Student: What is the target, and where does the binder sit?

Tutor: It is a VPS28 C-terminal domain-containing protein from Enterobacterales. The binder, a nanobody, is modelled against a mostly helical surface with adjoining loops. Every structure and binding change here is a computed prediction, not an observation.

Student: The target sequence is: MTGWHLKLWRKSMLWKRERAATELGVSLRTYKSYENAKEVKRAVGLATVTLSLISMMPTLKTEQVSRERLVQLLGEMTESVNTEG

The starting nanobody, numbered sequentially like the target, is: EVQLVESGGGLVQPGGSLTLSCAASGFSIKFYTMAWYRQAPGKKRELVAGIHSSGTTYYMDSVKGRFTISRDNAKNSVYLQMNSLRAEDTAVYYCATIPLFSRGGGKYAPTELWGQGTLVTVSS

Co-folded model of the target and the binder:
Amino acid sequence: MTGWHLKLWRKSMLWKRERAATELGVSLRTYKSYENAKEVKRAVGLATVTLSLISMMPTLKTEQVSRERLVQLLGEMTESVNTEG
Amino acid sequence: EVQLVESGGGLVQPGGSLTLSCAASGFSIKFYTMAWYRQAPGKKRELVAGIHSSGTTYYMDSVKGRFTISRDNAKNSVYLQMNSLRAEDTAVYYCATIPLFSRGGGKYAPTELWGQGTLVTVSS
């Protein structure tokens, strides 16, 4: 995961960097360094998947979602953090 | 095939209104943040408005109160209502997905699906 990928993830959450730093449990200065890095540690990547899942729960509870679509979605999420793809 | 198709662009006078539409096919938008970007000649692309799957919205400062983003998951479509248009709003407008999942650690770009764009011209 690159810093550019982390920036895109934050934009998908519609968060400012301050909010993303708080959610990751780091200072704003540390978070800004993550977005500028060529590589971000795996633990940050896993945290983004977890935070994205949390953000989707209201939609999953209220929308009609087939089992097949849910499995496809979860497959895409887990693929995003797989080391080999 | 997965695609986004924008429509509703055109020529409008200052103070006028337009509604942009974005129809998605090949995937369901309900799990994605959908966004409108714009690019004026000689400028870099900028995020105009976004709408999270939960319904939370974002607007750039210069369009707050004038533009409204909405989504209709049943029609698999996203809209941008643009009111009180000004010359500075002249640009090609793009509908885009912003995936909620990073491709952590990998070289994969997030799947940024873009439409071809629709031109909005605001001129007196």

The first round changes Tyr58 to Lys in CDR2. Does this variant hold onto the target as well as before?

Tutor: Yes, it is predicted to hold even better, and becomes the running best. Both side chains rest against target Leu14, while binder Phe101 loses touch with target Leu73. These contacts don't explain the gain.

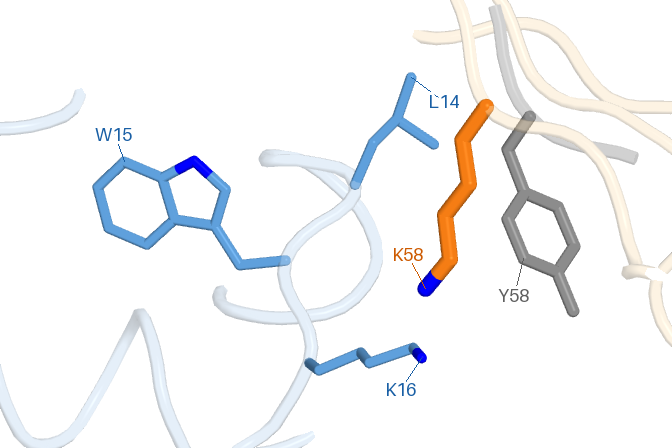
Tyr58 to Lys near target Leu14, Trp15 and Lys16, with the old side chain gray, the new one orange and target residues blue. Dashes in these pictures mark polar contacts in a single prediction; some don't hold up in repeat predictions, and the text doesn't count them.

Student: Should His52 to Leu, also in CDR2, go into affinity maturation?

Tutor: Yes, it boosts predicted binding and is kept. Histidine hydrogen-bonds to target Ser55, whereas leucine nestles against target Met13 and Leu14, probably a good hydrophobic match. Binder Lys58 also gains a hydrogen bond to the target's Leu14 backbone.

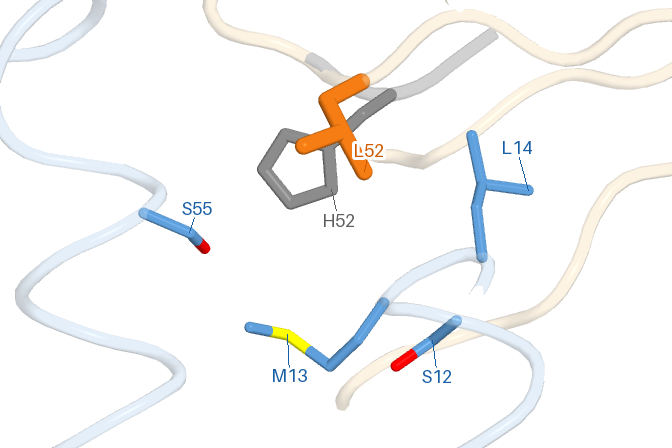
His52 to Leu near target Ser12, Met13, Leu14 and Ser55.

Student: Is Ser53 to Tyr, next door, tolerated without loss of affinity?

Tutor: No, predicted affinity falls sharply. Serine hydrogen-bonds to target Thr59 through both backbone and side chain. With tyrosine, the binder cannot be placed reliably, so crowding by the ring is only a guess.

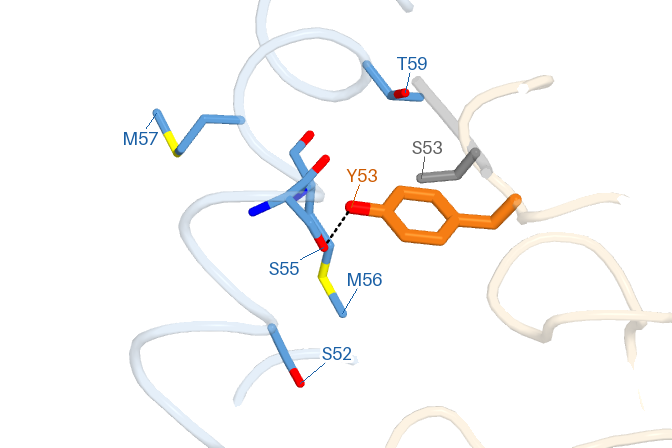
Ser53 to Tyr near target Ser55, Met56 and Thr59.

Student: With Leu52 to Phe, does the binder hold on as well as the running best?

Tutor: No, its predicted hold is far weaker. Leucine fits against target Met13 and Leu14, but phenylalanine yields no trustworthy arrangement. Perhaps this spot needs a particular shape as well as hydrophobicity.

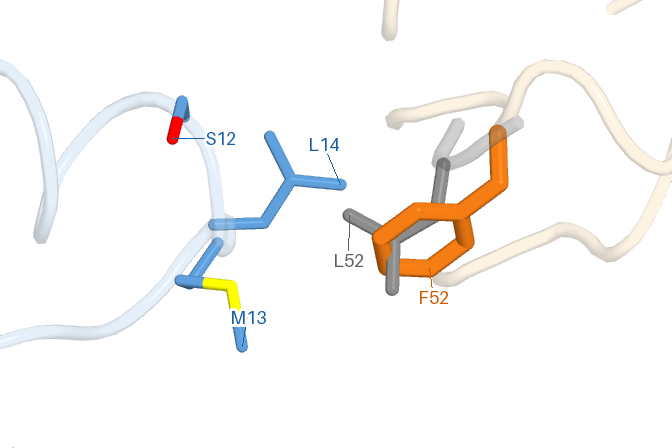
Leu52 to Phe near target Ser12, Met13 and Leu14.

Student: Should Ser54 to Leu, in CDR2, go forward?

Tutor: No, it badly undermines modelled binding. Serine lies against target Pro58. With leucine the binder shifts, and the new side chain meets target Met56, Thr59, Leu60, Val65 and Leu73. Binder Phe31 loses target Val65, and binder Lys30 loses target Glu63 and Gln64. The new hydrophobic contacts apparently come at CDR1's expense.

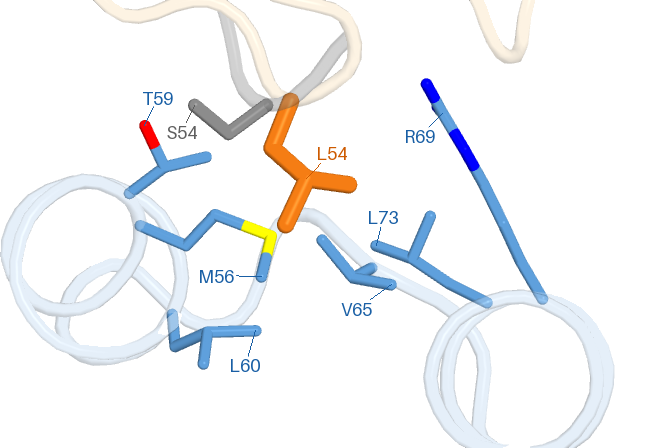
Ser54 to Leu near target Met56, Thr59, Leu60, Val65 and Leu73, with the old binder overlaid on the new pose.

Student: Is Ile98 to Ser, in CDR3, tolerated?

Tutor: No, much of the predicted affinity is lost. Isoleucine presses against target Leu8, Lys11 and Ser12, while serine offers just a hydrogen bond to the Leu8 backbone. That seems a poor substitute for nonpolar bulk.

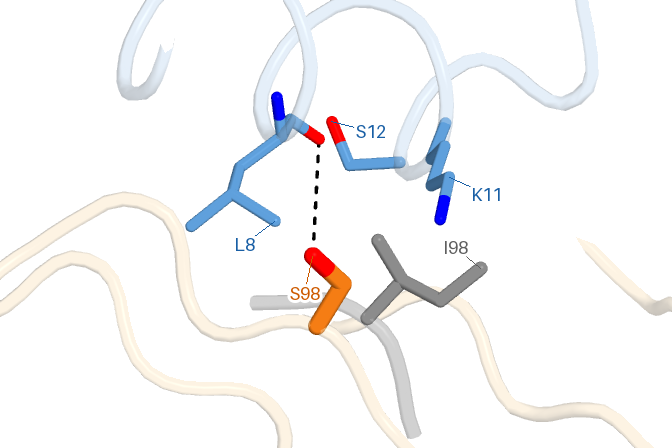
Ile98 to Ser near target Leu8, Lys11 and Ser12.

Student: Does the Ser53 to Gly variant keep its grip?

Tutor: No, it is predicted to hold less well. Glycine only grazes target Thr59, losing serine's hydrogen bonds, and binder Ser54 comes away from target Pro58. The missing hydroxyl and a more flexible loop may both contribute.

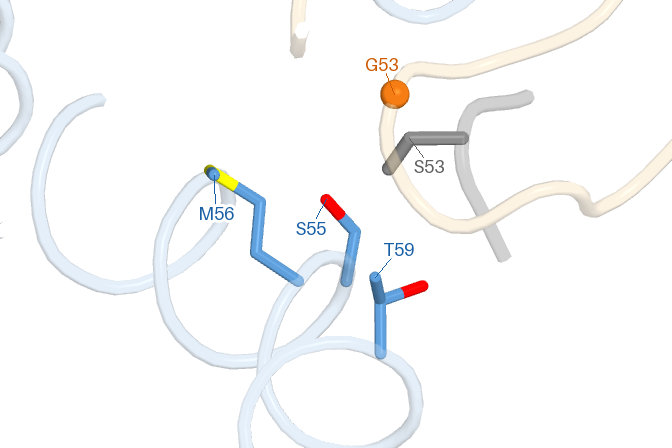
Ser53 to Gly near target Ser55, Met56 and Thr59.

Student: Does Ile98 to Trp belong in affinity maturation?

Tutor: Yes, computed binding improves, so it joins the running best. Tryptophan meets the same target residues, Leu8, Lys11 and Ser12, plausibly covering that helix more fully. Other CDR3 contacts change too: binder Leu100 trades target Ser12 for Met77, binder Tyr108 and Ala109 gain target Glu76 and His5 respectively, and binder Phe101 leaves target Met56 and Glu76.

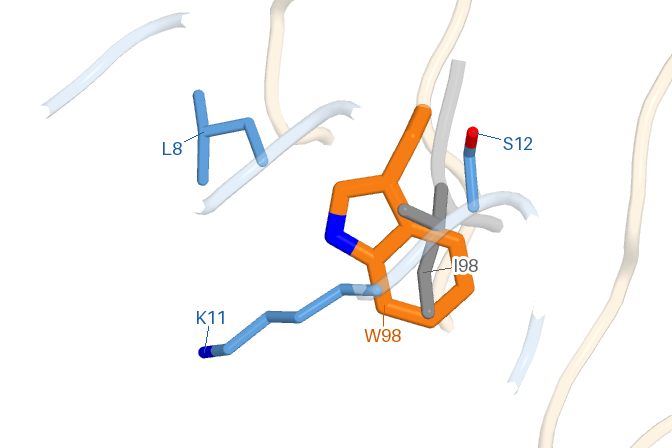
Ile98 to Trp near target Leu8, Lys11 and Ser12.

Student: Can CDR3 take Tyr108 to Phe without losing affinity?

Tutor: No, predicted affinity drops. Tyrosine lies along target Glu76, Glu79 and Ser80, whereas phenylalanine finds no lasting contact. The hydroxyl probably suits the ring to this polar surface.

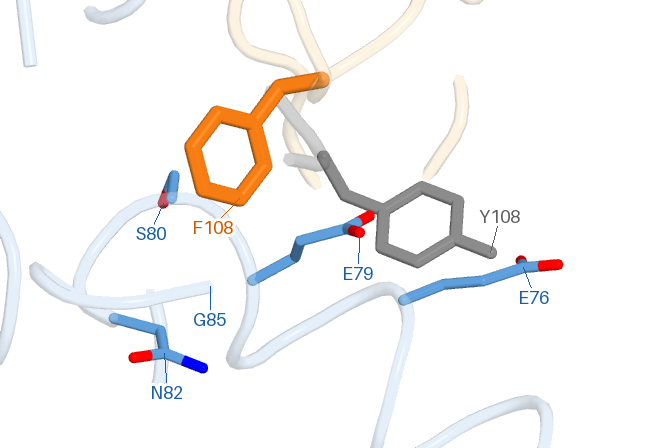
Tyr108 to Phe near target Glu76, Glu79 and Ser80.

Student: Does the binder hold on as well with Leu100 to His, in CDR3?

Tutor: Yes, about as well in the predictions, and the running best stays unchanged. Leucine leans on target Met77, while histidine merely brushes target Ser52, Met56, Glu76 and Met77. The leucine contact seems to add little.

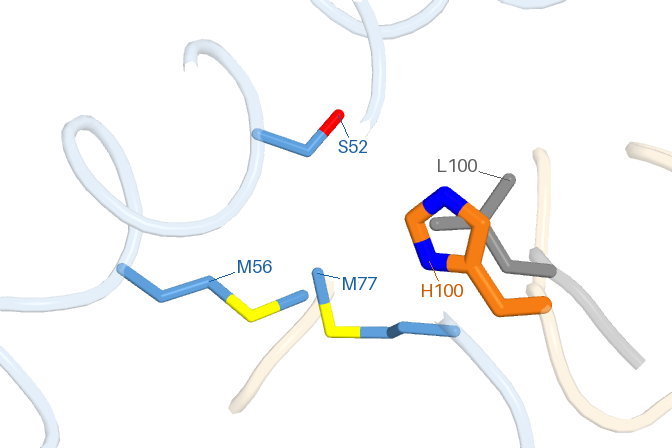
Leu100 to His near target Ser52, Met56 and Met77.

Student: Should Ser54 to Thr be carried forward?

Tutor: No, it is expected to weaken binding. Both residues touch target Pro58, and binder Ser53 even gains packing against target Thr59, so the contacts leave the loss unexplained.

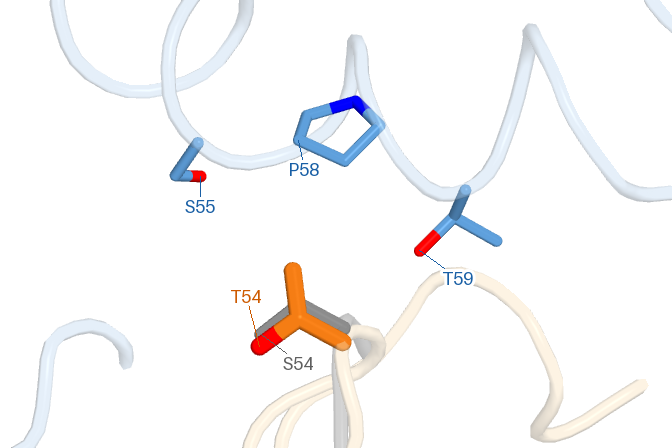
Ser54 to Thr near target Ser55, Pro58 and Thr59.

Student: Is Pro110 to Phe, in CDR3, tolerated?

Tutor: Yes, with predicted affinity about unchanged, so proline stays. Proline touches target His5, while phenylalanine reaches target Leu8, Trp9 and Ser12 instead. Touching more residues need not bring a benefit.

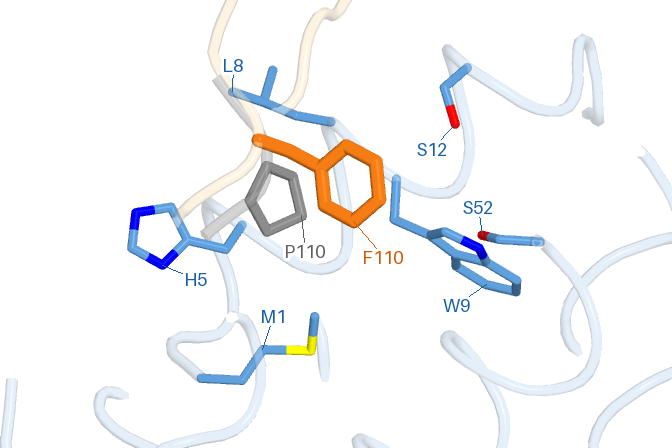
Pro110 to Phe near target His5, Leu8, Trp9 and Ser12.

Student: Does the Lys58 to Val variant hold on as well as before?

Tutor: Yes, its modelled hold is similar, though lysine is retained. Valine still touches target Leu14 but lacks lysine's hydrogen bond to that backbone. Neither the bond nor the charge looks essential, so the first round's gain may come from removing tyrosine's ring.

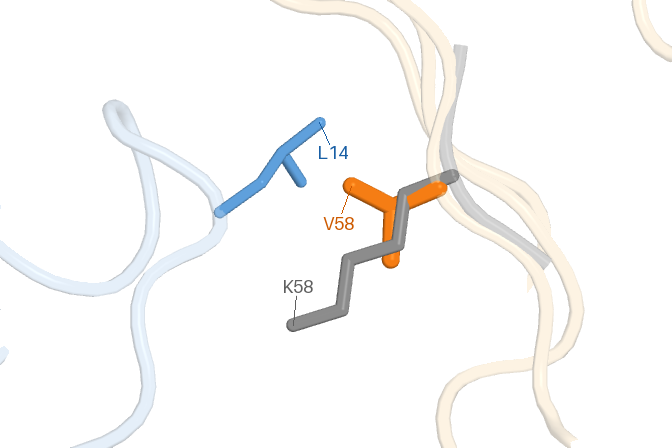
Lys58 to Val near target Leu14.

Student: Should Ser102 to Arg, in CDR3, go into affinity maturation?

Tutor: Yes, it strengthens predicted binding and enters the running best. Serine has no stable partner, but the long, positive arginine forms a salt bridge with target Glu79, a likely source of the gain. Binder Lys107 also picks up a hydrogen bond to the target's Asn82 backbone.

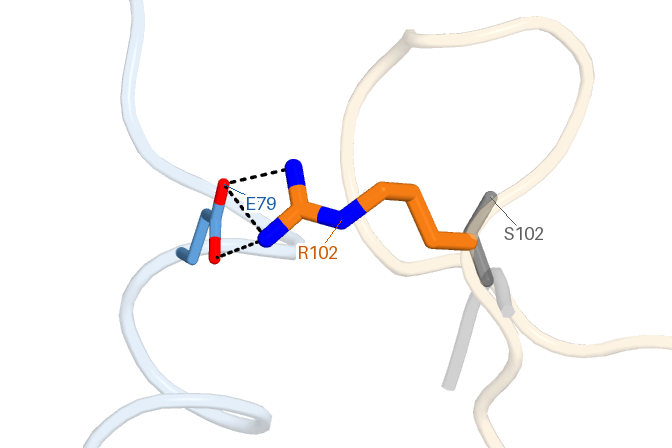
Ser102 to Arg near target Glu79.

Student: Is affinity preserved with Lys30 to Ser, in CDR1?

Tutor: Yes, computed affinity is about level, and the mutation is not carried forward. Lysine only skims target Thr59, Glu63 and Gln64, and serine skims the first two, so there seems little to lose. Binder Asn73 gains a hydrogen bond to target Glu63 without evident net benefit.

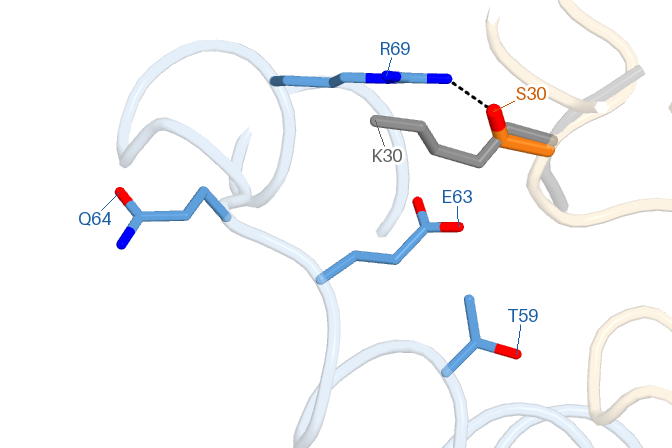
Lys30 to Ser near target Thr59, Glu63, Gln64 and Arg69.

Student: With binder Arg102 now present, does a Ser54 to Thr variant hold on as well as the running best?

Tutor: No, it is predicted to hold far less well. Serine touches target Pro58, and its backbone hydrogen-bonds to target Thr59. Threonine gives up both interactions to sit against target Met56 and Thr59. Its extra methyl may be hard to accommodate in this loop.

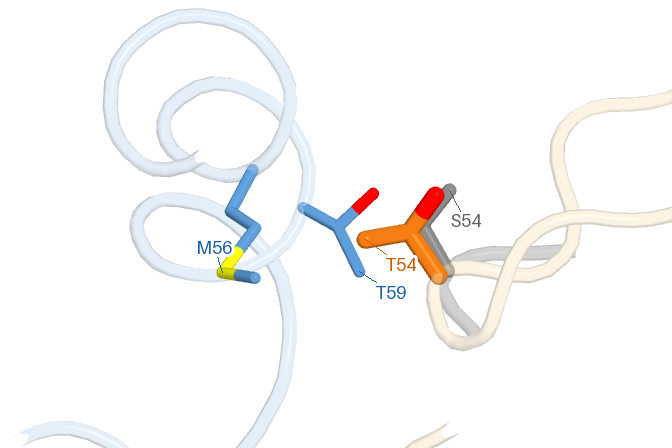
Ser54 to Thr near target Met56 and Thr59, with the old binder overlaid on the new pose.

Student: Should Tyr108 to Glu go forward?

Tutor: No, it undermines predicted binding. Tyrosine rests on target Glu76 and Glu79, while glutamate makes no persistent contact, plausibly because like charges repel. Binder Lys107 also loses its bond to target Asn82, and binder Ala109 and Pro110 leave target His5.

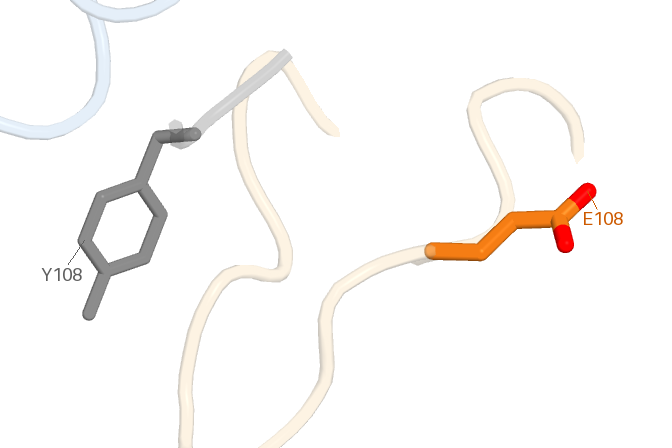
Tyr108 to Glu, with the old binder overlaid on the new pose and no target residue close enough to draw.

Student: Which design ranks best overall?

Tutor: The one combining Tyr58 to Lys, His52 to Leu, Ile98 to Trp and Ser102 to Arg. It is predicted to bind far better than the start, with a confidently modelled interface. Its sequence is: EVQLVESGGGLVQPGGSLTLSCAASGFSIKFYTMAWYRQAPGKKRELVAGILSSGTTKYMDSVKGRFTISRDNAKNSVYLQMNSLRAEDTAVYYCATWPLFRRGGGKYAPTELWGQGTLVTVSS

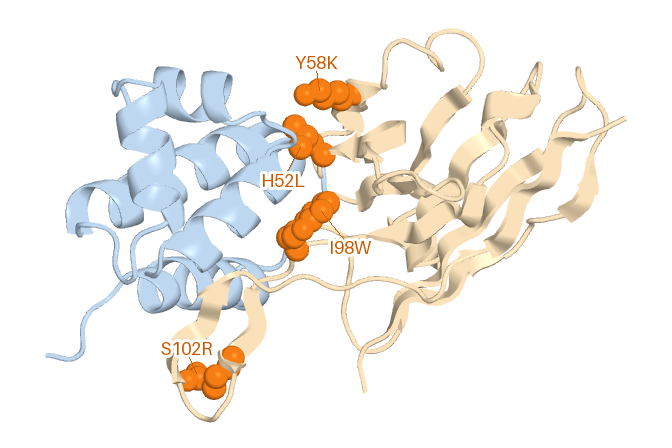
The whole final complex, with the target pale blue, the binder pale orange and side chains that differ from the start as orange spheres.

Student: So what does this target want from a binder?

Tutor: In CDR2, the predictions favor leucine at 52 against target Met13 and Leu14, and small serines at 53 and 54 beside target Pro58 and Thr59. Lysine or valine serves at 58. In CDR3, they favor a large hydrophobic residue at 98 over target Leu8, Lys11 and Ser12, a positive arginine at 102 facing target Glu79, and tyrosine at 108 along target Glu76 and Glu79.

In CDR1, Phe31 covers a patch around target Leu60, Val65 and Leu73, and Thr33 hydrogen-bonds to the target's Ser12 backbone, though neither is varied here. Binder positions 30, 100 and 110 accept the replacements tried.

The predictions argue against aromatic rings at binder positions 52, 53 and 58, glycine at 53, larger side chains at 54, a small polar residue at 98, and removing the hydroxyl or placing a negative charge at 108.